# Nanobody design review: PTS glucose transporter subunit IIA

The target was subunit IIA of the PTS glucose transporter from Enterococcus. Proteins of this kind relay a phosphoryl group during bacterial sugar uptake.

Target sequence: MIVLDGIFLYLKEGIKVFFYKKNKINLYNPVDGNVKFIDESTDPVFAQKLLGDGFIVEPQKGSIYSPVNGRVTTIFPTKHAIGLTTSNGDELLLHMGINTVEMKGDGFEIFTKENELVTQDTLLAEIDINKIKERGYSSEIIVVITKNEKDFVVLNNIGILPHSKEIGSLSNGM

Starting nanobody (VHH): DVQLQASGGGSVQAGGSLRLSCVASQNIDSMRFLGWYRQVPGSQRERVALIMDVFIRYAGSVEGRFTISRDNAKNSIYLQMNNLKPEDSAVYYCRAVRNTEYWGQGTQVTVSS

Predicted structure:
Amino acid sequence: MIVLDGIFLYLKEGIKVFFYKKNKINLYNPVDGNVKFIDESTDPVFAQKLLGDGFIVEPQKGSIYSPVNGRVTTIFPTKHAIGLTTSNGDELLLHMGINTVEMKGDGFEIFTKENELVTQDTLLAEIDINKIKERGYSSEIIVVITKNEKDFVVLNNIGILPHSKEIGSLSNGM
Amino acid sequence: DVQLQASGGGSVQAGGSLRLSCVASQNIDSMRFLGWYRQVPGSQRERVALIMDVFIRYAGSVEGRFTISRDNAKNSIYLQMNNLKPEDSAVYYCRAVRNTEYWGQGTQVTVSS
């Protein structure tokens, strides 16, 4: 028997009825700052969702925490972006600033590593907001869902919020 | 503007391989990310593969079988498709994004049972 609002698998021989449900994937504010919808990004590639749906934060501080409970999959050599997965297999990109790849790691310090399990309270990076702005870049923090283009973000809390606060959820489009 | 020319499609038996190519009319060095998408008539276009520097991601249905790559010297994007299945049959489109998106014209892939 298969139940579709959770995935259930019968194992014959009665050893166990294996079933699991997709967990709700919460999204957390990665940084003290002003949480906004992704279409408010000053970068049209992010604002038009060309990479995927997500949200942005205008940071007030430089301490960047994980936006999800999950695992670090990728740390860019330029330290401006971090890839993450969730228990449901969702994939996200945490992108710190706009065009900040051009800073070649200057102003970015990473405190995590590939394959590390992380929570909303895990510090991932420190960014030097003043240096980013002095170089002529936006310090905007962008979180995008990159696995399935039908996936979307539901924000329940916006505005100026502390880091690690639950601000919404990831929904799988079907 | 940037033009993308997709090629390499064709007919193949299940289990076979194809290599798709996409040549850009300008340098792809400055592209922020590159991808391959596919579309079956009557369905929405779906993302198959994405490459953004070291960040490479695949649709679950093709992971382990498909490999996206780029050759900046040839302004080219590739999709190596191995162990093809009938459900991989579609028109495949390359995509490049700088400040806006650019699409190839598509190349048909047909996989027979």

Both chains are numbered sequentially, without an antibody numbering scheme. All structures and binding outcomes here came from computational prediction, and none was measured.

The site combined a hydrophobic surface, including target V45, L50, L51, F76 and L93, with polar residues such as D43, H80, E91 and H95. In the starting model, binder F33 and V97 lay against target V45 and L50, while CDR2 residues 52 to 55 gathered around target F76. Binder R32 and R57 formed salt bridges with target D43 and E91, respectively, and binder R47 and R95 hydrogen-bonded to the target's backbone.

Every swap below was made in the binder. Each variant was built on and compared with the reference, meaning the best design up to that point, initially the starting nanobody.

## 1. D53→E

The prediction suggested that D53→E may render the binder far less potent at binding the target than the reference. Binder D53 had rested against target F76, whereas the variant could not be placed on the target with confidence. Glutamate keeps the charge and adds a methylene, so the extra reach may have fitted poorly in this version of the loop, though no contacts were available to confirm it. The swap was dropped.

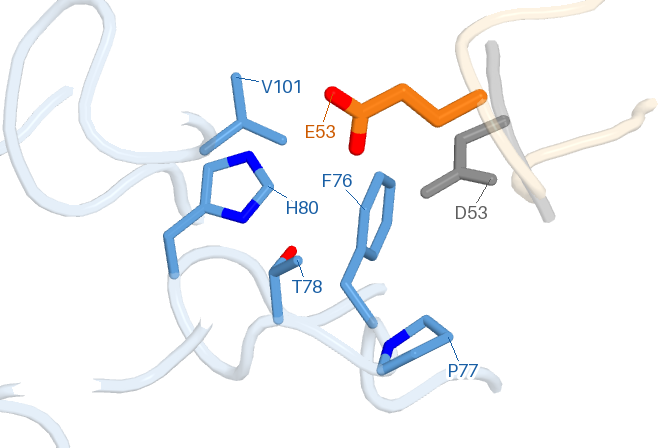
D53→E near target F76, P77, T78, H80 and V101, with the old side chain in gray, the new one in orange and target residues in blue. Here and below, any dashes link polar atoms that lie close in one sampled model; a bond that most other predictions lack is treated as absent in the text.

## 2. F55→H

Variant F55→H behaved in the model as a severely compromised binder. Binder F55 had lain across target T74, F76, G83, L93 and T146, and with histidine no reliable binding pose emerged. A polar imidazole may have been costly to bury against this largely nonpolar patch. The reference kept F55.

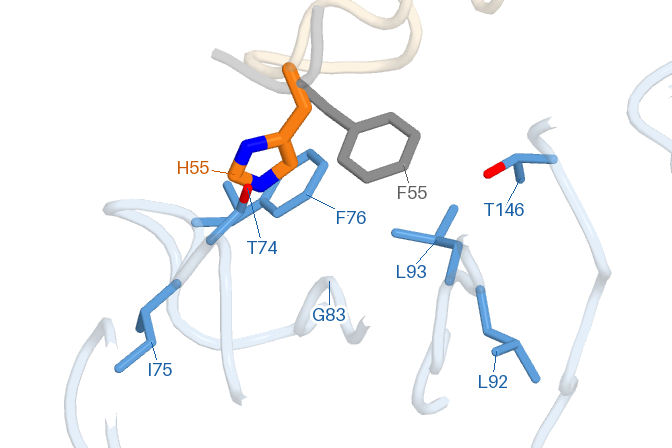
F55→H, with the variant laid onto the earlier design's pose, near target T74, F76, G83, L93 and T146.

## 3. F33→Y

Carrying F33→Y, the binder was predicted to be weaker than the reference. Tyrosine touched the same target residues as phenylalanine, V45, L50 and L51, so the contacts did not explain the loss. The added hydroxyl may have been awkward among those aliphatic side chains in this particular pose. The swap was not kept.

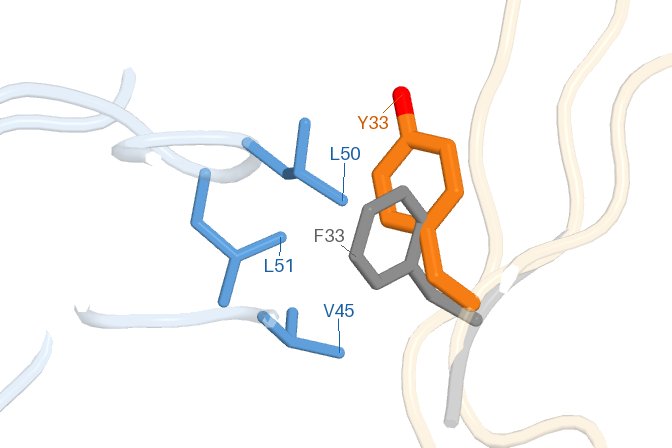
F33→Y beside target V45, L50 and L51, with the old binder laid onto the new pose.

## 4. F33→Q

Bearing the F33→Q substitution, the binder was modelled as binding much less strongly. The ring that had covered target V45, L50 and L51 was gone, and the complex became too uncertain to assign contacts. A flexible, polar amide was probably a poor replacement for a broad hydrophobic face. F33 stayed.

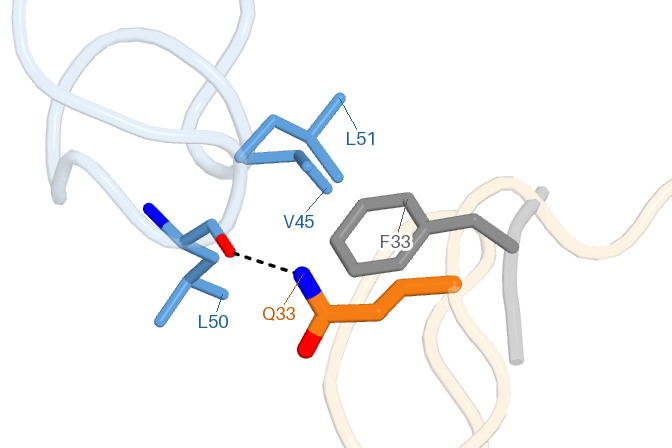
F33→Q beside target V45, L50 and L51.

## 5. S30→D + N99→G

For the S30→D + N99→G variant, expected binding was on par with the reference's. Binder position 30 had no consistent contact as either serine or aspartate. Binder N99 had only grazed target P44 and V45, and glycine lost that touch. Both positions appeared peripheral, and neither swap was carried forward.

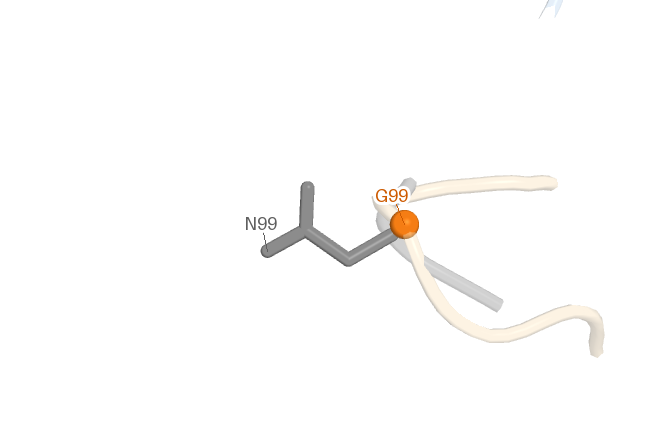
N99→G, with the old binder laid onto the new pose and no target residue close enough to be drawn.

## 6. M52→F

By the prediction, M52→F may render the binder far more potent at binding the target. Binder M52 had touched target F76 and L93, while phenylalanine instead settled against target V45, F46 and L51. Binder R32 also picked up contact with target N99. The rigid ring probably filled the hydrophobic surface around target F46 better than methionine could. This variant became the reference.

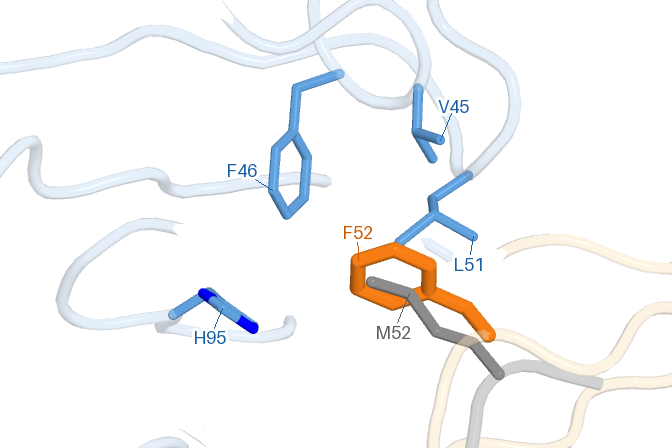
M52→F near target V45, F46, L51 and H95, with the old binder laid onto the new pose.

## 7. D53→E + V54→F + E101→S

Variant D53→E + V54→F + E101→S behaved computationally as an improved binder. Binder D53 had by now shifted to target V101. Glutamate kept that contact and reached target H80 and H95, lying against both and hydrogen-bonding to them. Binder F54 retained valine's contact with target F76 and added target V101. Binder position 101 only brushed target Q48 before and after, and binder R32 stopped packing against target N99.

D53→E alone had fared very badly in variant 1, so its value apparently depended on its neighbours, perhaps F52 or F54. No swap could take sole credit, and all three entered the reference.

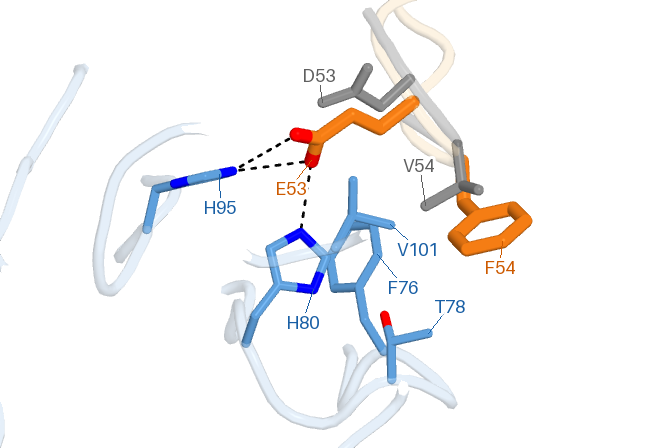
V54→F and D53→E near target F76, T78, H80, H95 and V101.

## 8. F33→Y

Carrying F33→Y, the binder was predicted to be about as strong as the current reference. Either ring covered target V45, L50 and L51. Binder R47 traded its backbone hydrogen bond to target E149 for a salt bridge, and binder F55 gained contact with target L51. These adjustments may have offset the cost seen in variant 3, but tyrosine offered no advantage and was not kept.

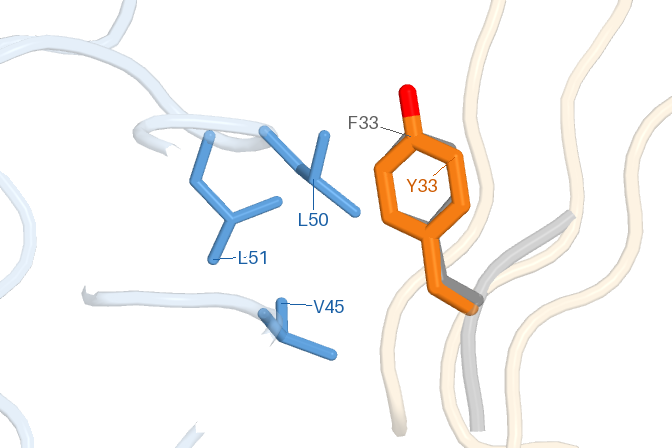
F33→Y against target V45, L50 and L51.

## 9. E53→G

Bearing the E53→G substitution, the binder bound less strongly in the model. Glycine lost the hydrogen bonds to target H80 and H95, along with the packing against those histidines and target V101. This single swap supported a real contribution from glutamate in the remodelled loop, although glycine's flexibility may also have mattered. E53 was retained.

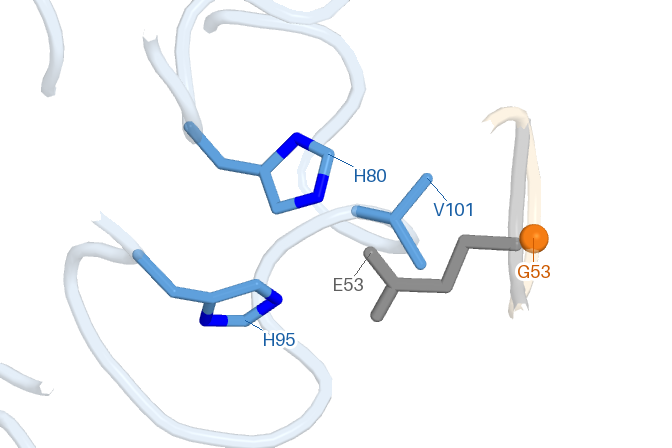
E53→G near target H80, H95 and V101.

## 10. F55→A + R95→K

For the F55→A + R95→K variant, expected binding was roughly level with the reference's. Binder A55 kept contact with target F76 but lost L93 and T146, and binder K95 only skimmed target L50, where arginine had packed. Meanwhile, binder F54 moved from target V101 to P77, and binder R57 gained a hydrogen bond to target T146.

The neighbours may have compensated, and a large ring at position 55 was evidently dispensable here. That suggested histidine's trouble in variant 2 lay more in polarity than in size, though the loop had since changed. The reference was unchanged.

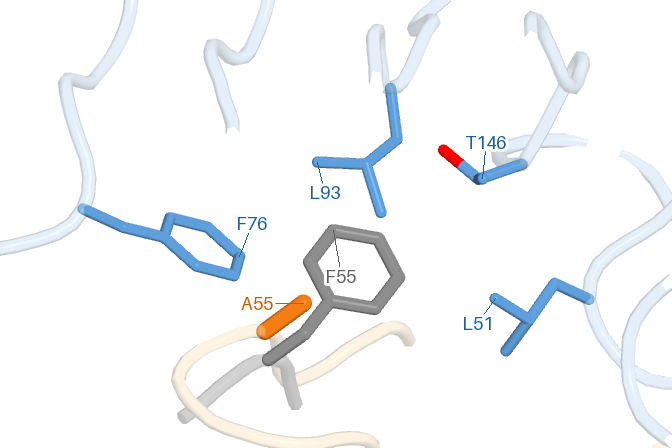
F55→A near target L51, F76, L93 and T146.

## 11. F33→Y + F52→R + E53→K

The model indicated that F33→Y + F52→R + E53→K may render the binder far less potent. No dependable pose remained. Arginine put a charge where binder F52 had met target V45, F46 and L51, and lysine reversed the charge facing target H80 and H95. Since F33→Y alone had been neutral on this reference, the CDR2 swaps were the likelier cause, but their effects could not be separated. None was kept.

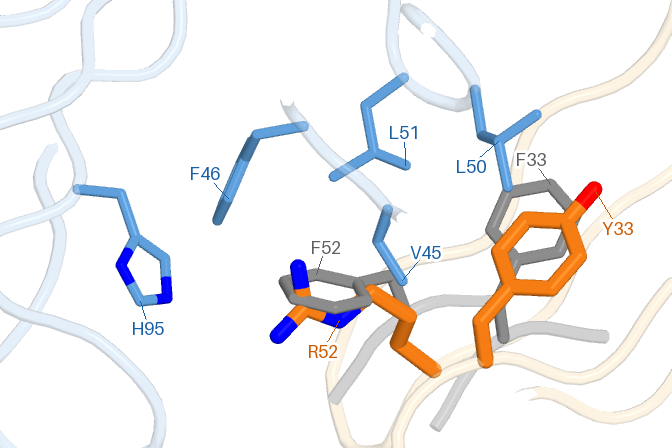
F52→R and F33→Y near target V45, F46, L50, L51 and H95.

## 12. S101→N

Variant S101→N behaved in the prediction as a binder equivalent to the reference. Asparagine turned serine's faint contact with target Q48 into a hydrogen bond. Such a bond at the edge of an interface may do little more than replace one with water. S101 stayed.

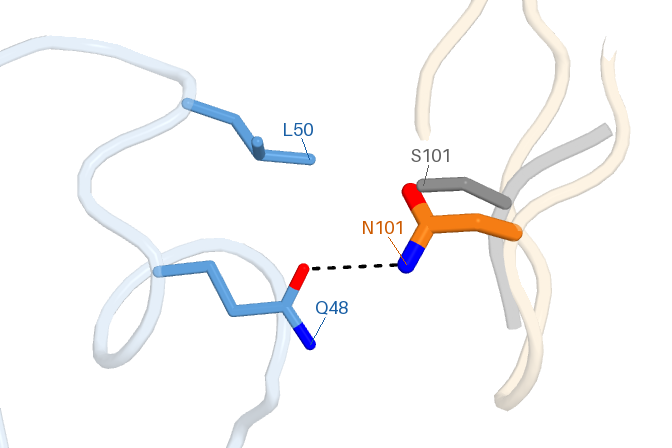
S101→N near target Q48 and L50.

## 13. R32→Y + F54→L + S101→L

Carrying R32→Y + F54→L + S101→L, the binder was predicted to be far weaker than the reference. Binder R32 had made a salt bridge with target D43, a hydrogen bond to target N99 and contact with target V45, whereas tyrosine found no lasting partner. Binder L54 touched target F76 and P77 instead of F76 and V101, and binder L101 lay against target Q48.

Binder M31 gained contact with target N99 and E102, and binder R47 again exchanged its backbone bond to target E149 for a salt bridge. Losing the arginine's interactions was a plausible cause of the drop, but no variant isolated it. All three swaps were discarded.

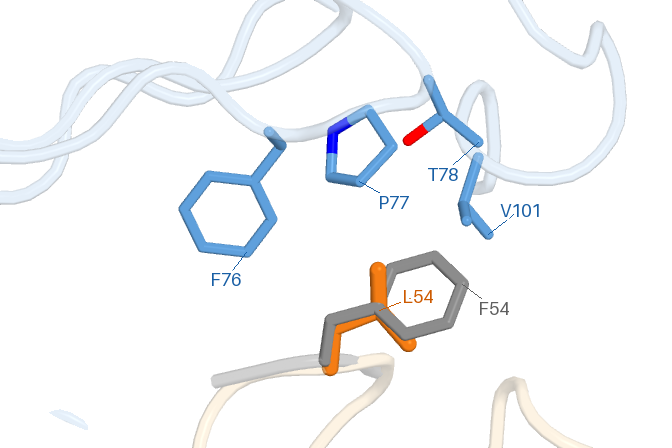
F54→L near target F76, P77, T78 and V101.

## 14. F55→L + N99→T

Bearing the F55→L + N99→T substitutions, the binder was computed to bind more strongly. Binder L55 kept contact with target T146 but gave up F76 and L93, while binder T99 grazed target P44 as asparagine had. As in variant 10, binder F54 shifted from target V101 to P77, and binder R57 hydrogen-bonded to target T146. Binder F33 lost contact with target V45.

A smaller nonpolar residue at position 55 may have let its neighbours settle, but the contacts did not clearly explain the gain or assign it to either swap. Both were carried into the reference.

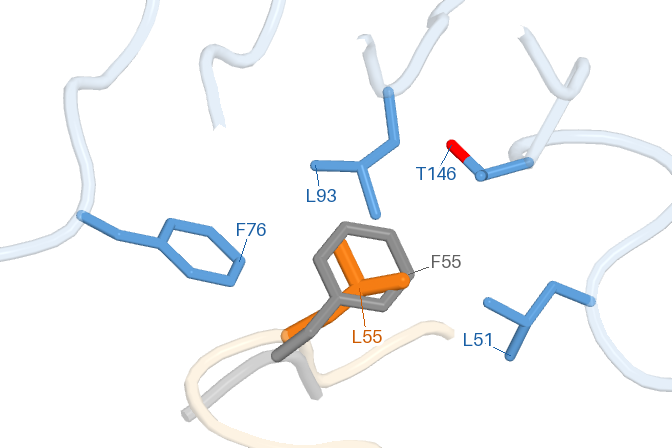
F55→L near target L51, F76, L93 and T146.

## 15. L50→Y + L55→I

For the L50→Y + L55→I variant, expected binding was weaker than the reference's. Binder position 50 touched target L51 with either side chain. Binder I55 left target T146 for F76 and L93, binder F54 returned from target P77 to V101, and binder F33 regained target V45. Binder R57 lost both its hydrogen bond and its packing with target T146.

Isoleucine's branching or tyrosine's bulk may have undone the previous arrangement. Neither swap was kept.

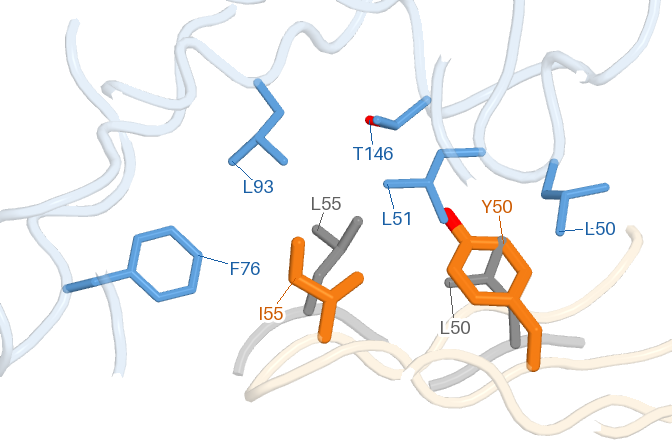
L55→I and L50→Y near target L50, L51, F76, L93 and T146.

## The resulting design

The best design was variant 14, which differed from the start by M52→F + D53→E + V54→F + F55→L + N99→T + E101→S. It was predicted to bind far better than the starting nanobody, with a confidently modelled interface.

Final sequence: DVQLQASGGGSVQAGGSLRLSCVASQNIDSMRFLGWYRQVPGSQRERVALIFEFLIRYAGSVEGRFTISRDNAKNSIYLQMNNLKPEDSAVYYCRAVRTTSYWGQGTQVTVSS

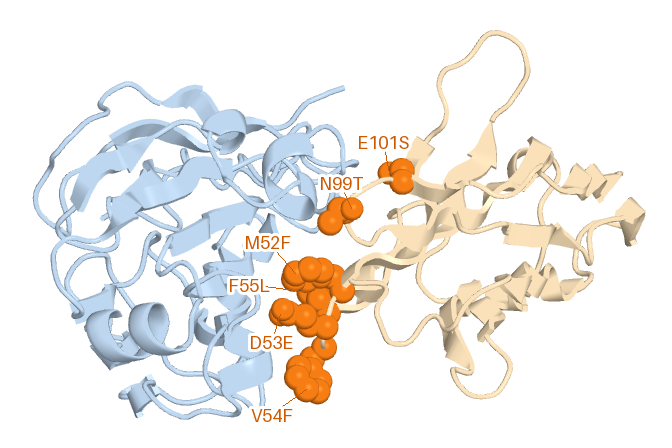
The whole final complex, with the target in pale blue, the binder in pale orange and side chains that differ from the start as orange spheres.

## What the predictions favored

The predictions favored a hydrophobic centre, with binder F52 against target V45, F46, L51 and H95, and binder F33 against target L50 and L51. M52→F was the clearest single gain. Binder F54 covered target F76 and P77, and a nonpolar residue suited position 55, with leucine in the best design. Binder L50, R95 and V97 completed the packing around target L50 and L51.

Around that centre, the models favored glutamate at binder position 53 to reach target H80 and H95, though only once the neighbouring residues had changed. The best design also kept binder R32 paired with target D43, R57 with target E91 and T146, and R47 with the target's backbone, although none of these arginines was tested alone. Binder positions 30, 99 and 101 made little contact and appeared more permissive.

The predictions argued against glutamine at binder position 33, histidine at 55, glycine at 53, and positive charges introduced together at 52 and 53. Tyrosine at 33 was neutral at best, and the variants that replaced R32 or L50 with tyrosine both lost ground, though alongside other swaps.